# Substitutions in a minibinder against a bacterial DUF411 domain-containing protein

Target, a bacterial DUF411 domain-containing protein: MHVYKTETCGCCSLWVEHMEAAGFEVTVENLSNADLMALKERHGIPLELTSCHTALAGGYVFEGHIPAQSVKSFLEDSPEVAGLAVPGMPLGSPGMEHPRPQPYDVIAFDGKGNRTVFAHIDPR

Starting minibinder: NEFELIIKEHRQMIDYFKERYGAENPEKVERAERLLERMKQNREEVLKYPDPYMKFMMEILFGKQ

Predicted structure:
Amino acid sequence: MHVYKTETCGCCSLWVEHMEAAGFEVTVENLSNADLMALKERHGIPLELTSCHTALAGGYVFEGHIPAQSVKSFLEDSPEVAGLAVPGMPLGSPGMEHPRPQPYDVIAFDGKGNRTVFAHIDPR
Amino acid sequence: NEFELIIKEHRQMIDYFKERYGAENPEKVERAERLLERMKQNREEVLKYPDPYMKFMMEILFGKQ
């Protein structure tokens, strides 16, 4: 798994640790925000699904603070979509640990504007 | 300087959004610029809590509404 982030993103680094703890081999590349946003565009990540970091694995795009279990389940299924996203930085998502966590959705998206809820996460 | 790098990263994000979506979203640009100005005036807080500021900026620019 290869992760792109900005140099100062602490929550991105915590997400990398979460993925490593779950058994992923992770490599990291720091980009400027301009290059990171261009990368997201090239991978067809819709603006409203954008997060602080972007990961590539198995020919898929993983945008944001996705739970490792969701990534594992998705890769096992090997669906014909572009990838998964957790939009923004939901409190309580991996790397965003917080005493007042919130529910959030893991979204599967394709290159045609279609989206489905892959998983609903309630970290409360 | 980590503070200056944080500010630069937020400036780049605002400028990217402004170039592509600013004409249709002047209120988002205005809110984002105000947040960045507040960050510049709060060095110690920004260095202590960079992730919450990133979250707020992303909510302004890329969130719904």
């Amino acid at each position: 798994m290869h992760v792109y982030k900005t140099e100062t993103c602490g929550c991105c680094s915590l997400w990398v640790e979460h993925m490593e703890a779950a058994g992923f081999e992770v490599t990291v590349e720091n980009l400027s925000n301009a290059d990171l946003m261009a990368l997201k565009e090239r991978h067809g990540i819709p603006l409203e699904l954008t997060s602080c970091h972007t990961a590539l694995a198995g020919g898929y795009v993983f945008e944001g603070h996705i739970p490792a279990q969701s990534v594992k389940s998705f890769l096992e299924d090997s669906p014909e979509v572009a990838g998964l996203a957790v939009p923004g930085m939901p409190l309580g998502s991996p790397g965003m640990e917080h005493p007042r966590p919130q529910p959030y959705d893991v979204i599967a998206f394709d290159g045609k504007g279609n989206r489905t809820v892959f998983a609903h996460i309630d970290p409360r | 300087n980590e503070f200056e790098l944080i500010i630069k990263e937020h400036r780049q994000m605002i400028d990217y959004f402004k170039e592509r979506y600013g004409a249709e979203n002047p209120e988002k640009v205005e809110r984002a610029e105000r947040l960045l100005e507040r960050m510049k005036q709060n060095r110690e807080e920004v260095l202590k809590y960079p992730d919450p500021y990133m979250k707020f900026m992303m909510e302004i620019l890329f969130g719904k509404q």

All structures were predicted, and each outcome came from comparing computed interfaces rather than from measurement.

## Polar and nonpolar contacts of helices 1 and 4

Step 1 changed the binder's Q to E at position 12 and K to R at position 55, and was predicted to diminish binding greatly. Q12, in helix 1, had hydrogen-bonded to the backbone of target N33. K55, in helix 4, had bonded to the backbone of target M89 while lying against M89 and L91. The variant could not be placed reliably on the target, so neither substitution could be singled out.

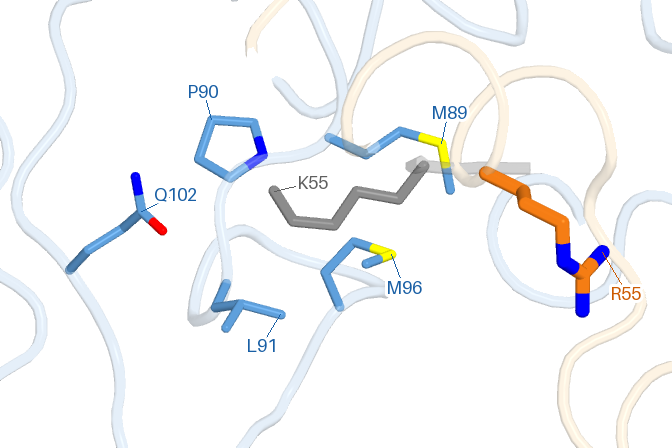
K to R at position 55, overlaid on the earlier pose, with the old side chain gray, the new one orange and target residues, including M89 and L91, blue. Here and below, any dashes link polar atoms that lie close in one sampled model; some don't hold up in repeat predictions, and the text doesn't count them.

Step 2 combined H to N at position 10 with F to M at position 62, and predicted binding was sharply reduced. Binder H10 had only grazed target N33, whereas F62 had rested on target M37, L47 and T50. Loss of that aromatic ring was a plausible cause, but the substitutions came together and yielded no dependable pose.

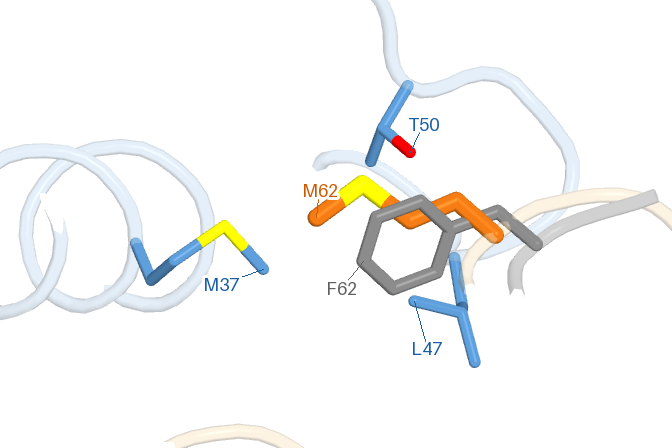
F to M at position 62, with target M37, L47 and T50.

In step 3, R to L at position 20 was computed to be highly unfavorable. Binder R20 had formed a salt bridge with target E41, which the shorter, uncharged leucine scarcely reached. The charge pair therefore appeared important, and the starting design remained the running best.

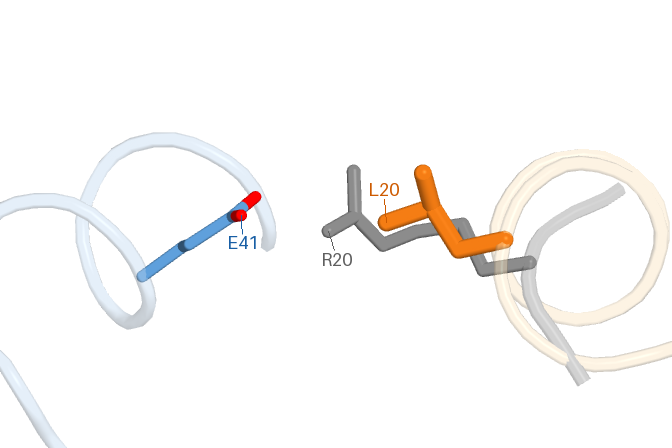
R to L at position 20, with target E41.

Step 4, M to L at position 54, was predicted to boost binding. Both side chains lay against target M89 from helix 4, so the contacts did not explain the gain, although leucine has less flexibility to lose on packing. L54 was carried forward.

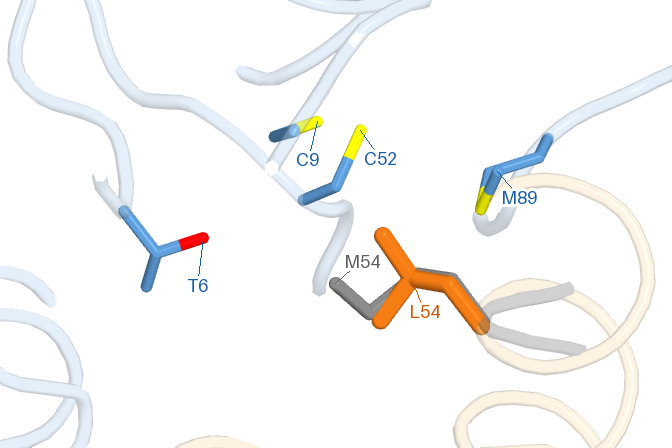
M to L at position 54, with target T6, C9, C52 and M89.

Step 5 introduced E to R at position 2 and P to M at position 52, and predicted binding was improved. Neither original residue had touched the target consistently. Binder M52 now leaned on target L91, and R2 brushed target T8. The added nonpolar contact may have helped, but its share was not isolated. Both substitutions entered the running best.

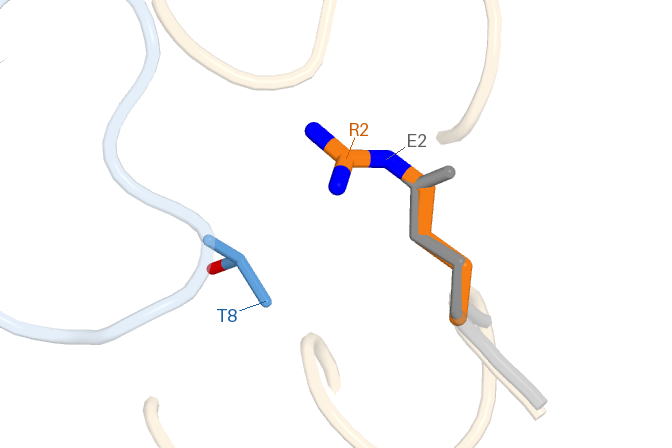
E to R at position 2, with target T8.

## Along helix 1

Step 6, Q to E at position 12, left predicted binding essentially unchanged. Glutamate preserved the hydrogen bond to the backbone of target N33. This suggested that R55, alone or in combination, had caused the loss in step 1, though the binder had since changed. Q12 was retained.

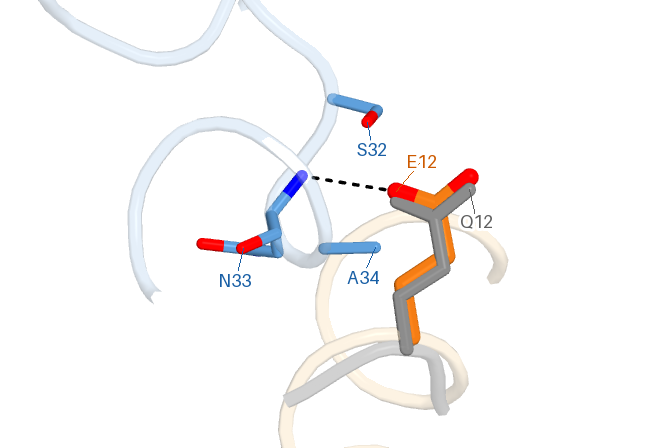
Q to E at position 12, with target S32, N33 and A34.

In step 7, K to R at position 18 was computed to be neutral and was not adopted. The substitution conserved the positive charge, and neither side chain made lasting contact with the target.

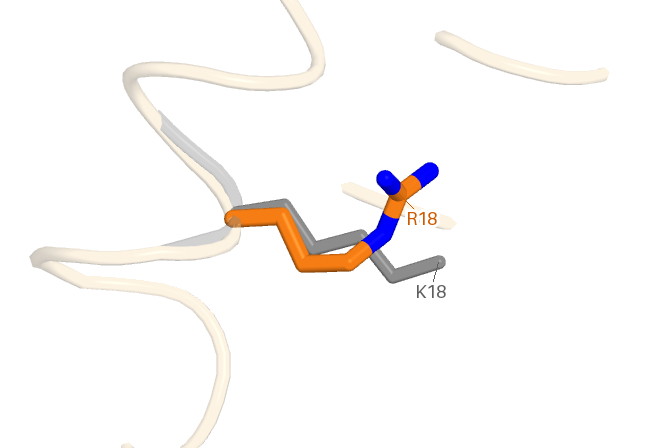
K to R at position 18, with no target residue near enough to draw.

Step 8 paired I to N at position 6 with Y to V at position 21, and the variant was expected to be a weaker binder. Binder I6 had packed against target T8, which asparagine hardly touched, and binder E9 lost its hydrogen bond to the T8 backbone. V21 still met target L47, as tyrosine had. Loosening around T8 seemed the likelier cause, although the smaller valine could have contributed. Neither was kept.

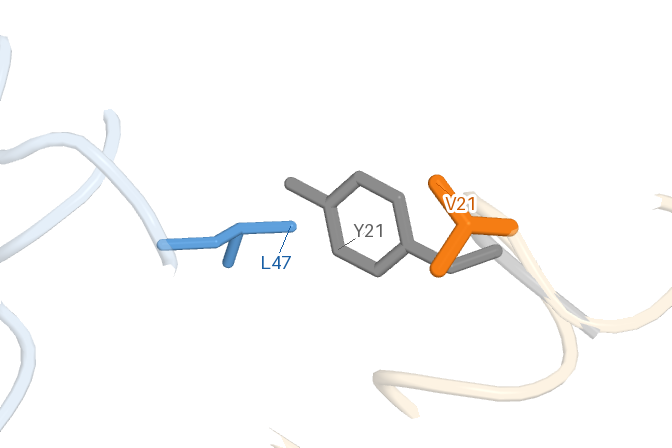
Y to V at position 21, with target L47.

## Helix 4 and the adjoining loop

With F to Y at position 62 in step 9, predicted binding was about the same. The ring stayed on target M37 and L47 but left T50. Elsewhere, binder Y16 and L54 gained contacts with target A34 and C9, respectively. Binder E9 and Q12, however, lost hydrogen bonds to target N33, and E9 approached the like-charged target E7. These shifts may have offset one another, and F62 stayed.

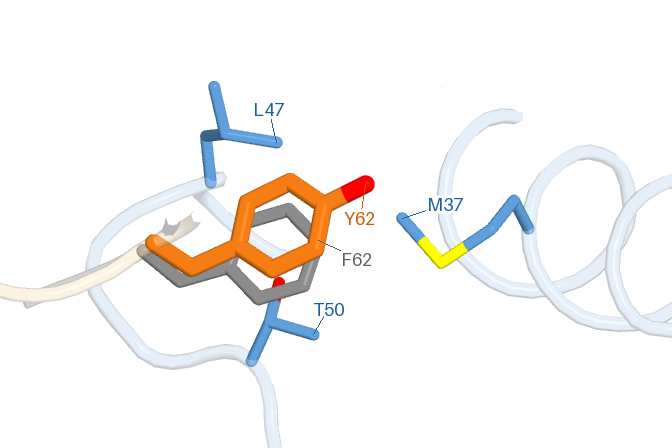
F to Y at position 62, with target M37, L47 and T50.

Step 10 made L to P at position 54 and F to M at position 62, and the design was predicted to bind far more weakly. The binder adopted a different pose, in which position 54 had left target M89 and position 62 had left target M37, L47 and T50. Proline lacks a backbone amide hydrogen and may have disrupted helix 4, but M62 had also featured in the loss at step 2. Both were discarded.

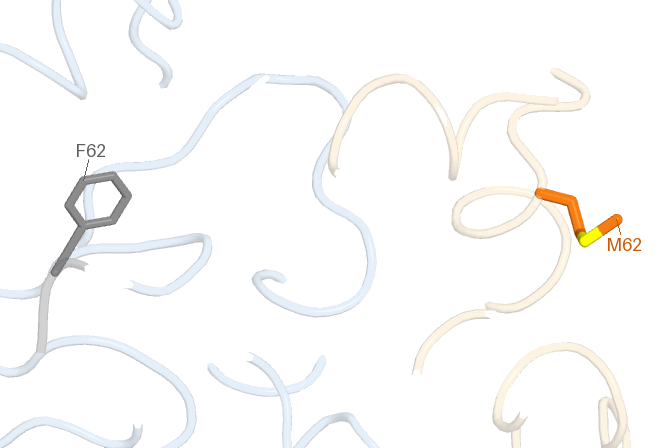
F to M at position 62, with the old binder overlaid on the new pose and no target residue near enough to draw.

Step 11, D to W at position 51, was predicted to diminish binding severely. Binder D51 had sat against target G10 and C11 and hydrogen-bonded to their backbone. Tryptophan instead lay on target L91, M96 and H98, and binder M52 lost its contact with L91. The new packing apparently could not replace a small carboxylate suited to backbone amides, and D51 remained.

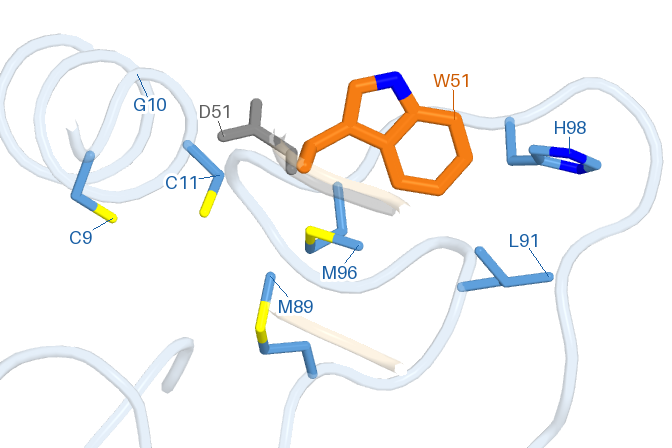
D to W at position 51, with target residues including G10, C11, L91, M96 and H98.

Step 12 brought M to I at position 58 and K to P at position 64, which together were computed to be favorable. Binder I58 kept methionine's contacts with target S51, C52 and M89 but not T50, and binder Q12 gained packing against target N33. Position 64, in the loop, had no stable target contact before or after. A compact isoleucine or a stiffer loop could each have helped, but the contacts did not settle the matter. This variant became the running best.

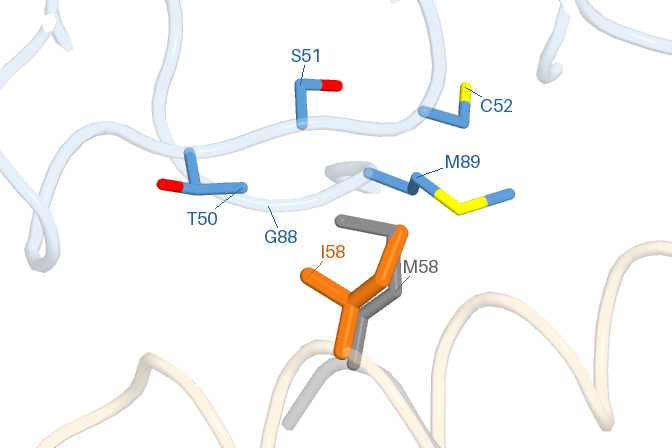
M to I at position 58, with target T50, S51, C52, G88 and M89.

## The middle of helix 1 and the face of helix 4

In step 13, Y to F at position 16 left predicted binding largely unchanged. Binder Y16 had contacted target M37 and A38 and hydrogen-bonded to target E41. Phenylalanine lay against M37 and E41 without that bond, suggesting that the hydroxyl was dispensable. The running best kept Y16.

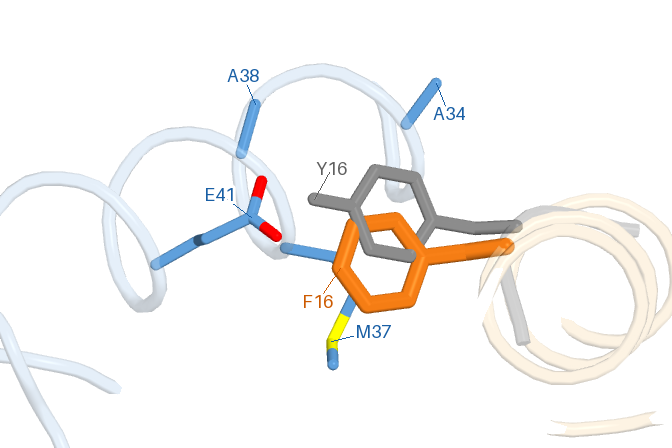
Y to F at position 16, with target A34, M37, A38 and E41.

Step 14, I to F at position 58, gave a design predicted to bind more weakly. The ring retained isoleucine's partners and added target M37 and T50, but binder L54 lost target C52 and binder Q12 lost its packing on target N33. The extra bulk may have displaced other parts of the interface, and I58 was retained.

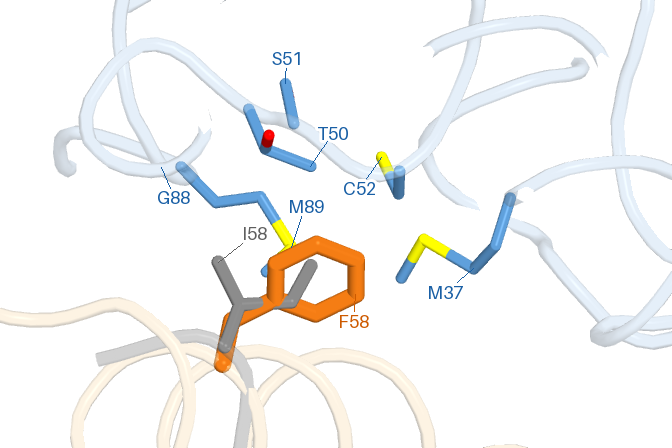
I to F at position 58, with target residues including M37, T50, C52 and M89.

Step 15 combined M to I at position 52 with K to W at position 55, and predicted binding was reduced. Binder W55 preserved lysine's packing and backbone hydrogen bond with target M89, but neither new residue maintained the contact with target L91. Binder E9 also lost its hydrogen bond to target T6, and binder I58 lost target S51. Uncovering L91 was a plausible cause, to which either substitution could have contributed. Neither was adopted.

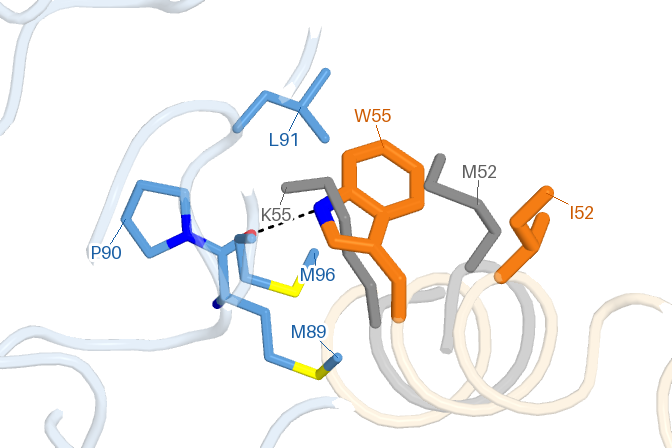
K to W at position 55 and M to I at position 52, with target M89, P90, L91 and M96.

In step 16, Y to G at position 16 and F to G at position 62 were computed to be unfavorable. Binder G16 only skimmed target M37, while G62 exchanged the ring's packing for a main-chain hydrogen bond with target E48. Binder R2 gained a bond to the backbone of target T8, and binder R20 settled against target M37 and E41. These gains apparently did not offset the loss of two rings, and glycine may also have loosened the helices. The running best stood.

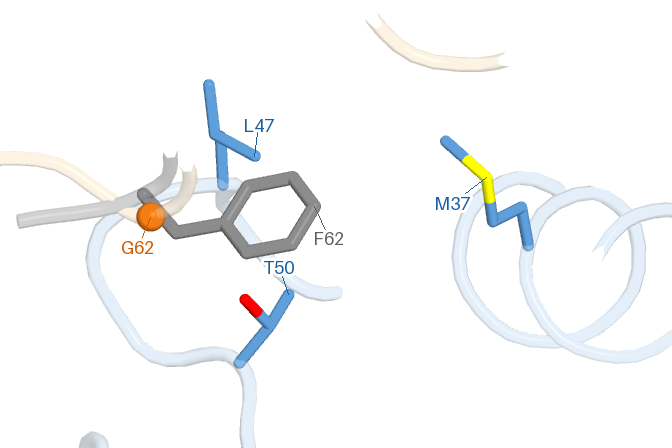
F to G at position 62, with target M37, L47 and T50.

Step 17, Y to Q at position 16, was predicted to have little effect on binding and was not kept. Glutamine lay against target A34 and M37 without bonding to E41. Binder R2 and R20 gained the same contacts as in step 16, while binder Q12 lost its hold on target N33. Position 16 thus seemed not to need a ring, at least while its side chain still covered M37.

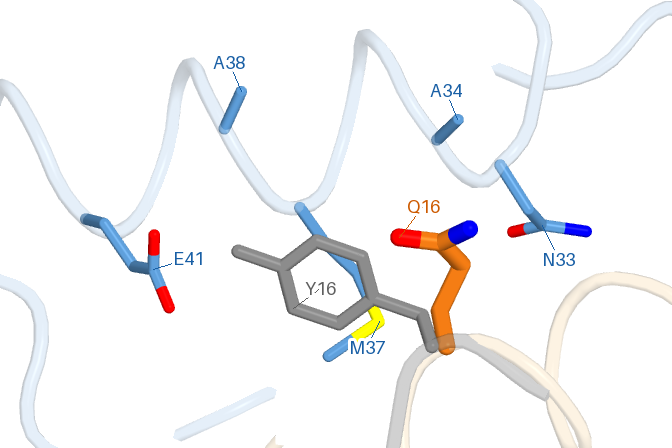
Y to Q at position 16, with target N33, A34, M37, A38 and E41.

## The interface as a whole

The best design came from step 12 and was predicted to bind far more tightly than the start, with a confidently modelled interface. It carried E to R at position 2, P to M at position 52, M to L at position 54, M to I at position 58 and K to P at position 64.

Final minibinder: NRFELIIKEHRQMIDYFKERYGAENPEKVERAERLLERMKQNREEVLKYPDMYLKFMIEILFGPQ

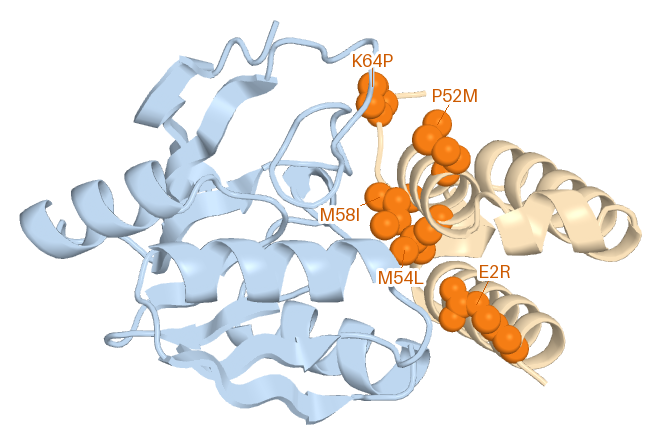
The final complex, with the target pale blue, the binder pale orange and side chains that differ from the start as orange spheres.

On binder helix 4, the predictions favored medium-sized aliphatic side chains, L54 and I58, against target C52 and M89, and an aromatic ring at position 62 against target M37 and L47. Binder M52 and K55 covered target L91, while D51 and K55 hydrogen-bonded to the target backbone at C11 and M89, respectively. Support for M52, K55 and the need for a ring at position 62 came only from paired substitutions.

On binder helix 1, the predictions favored a positive side chain at position 20 opposite target E41, and designs that preserved nonpolar I6 and the hydrogen bonds of E9 around target T6 to T8. Binder position 12 tolerated Q or E, and position 16 tolerated Y, F or Q. The predictions argued against removing the salt bridge or placing bulky rings at positions 51 and 58 and, less directly, against proline at position 54 or glycine in place of both rings at positions 16 and 62.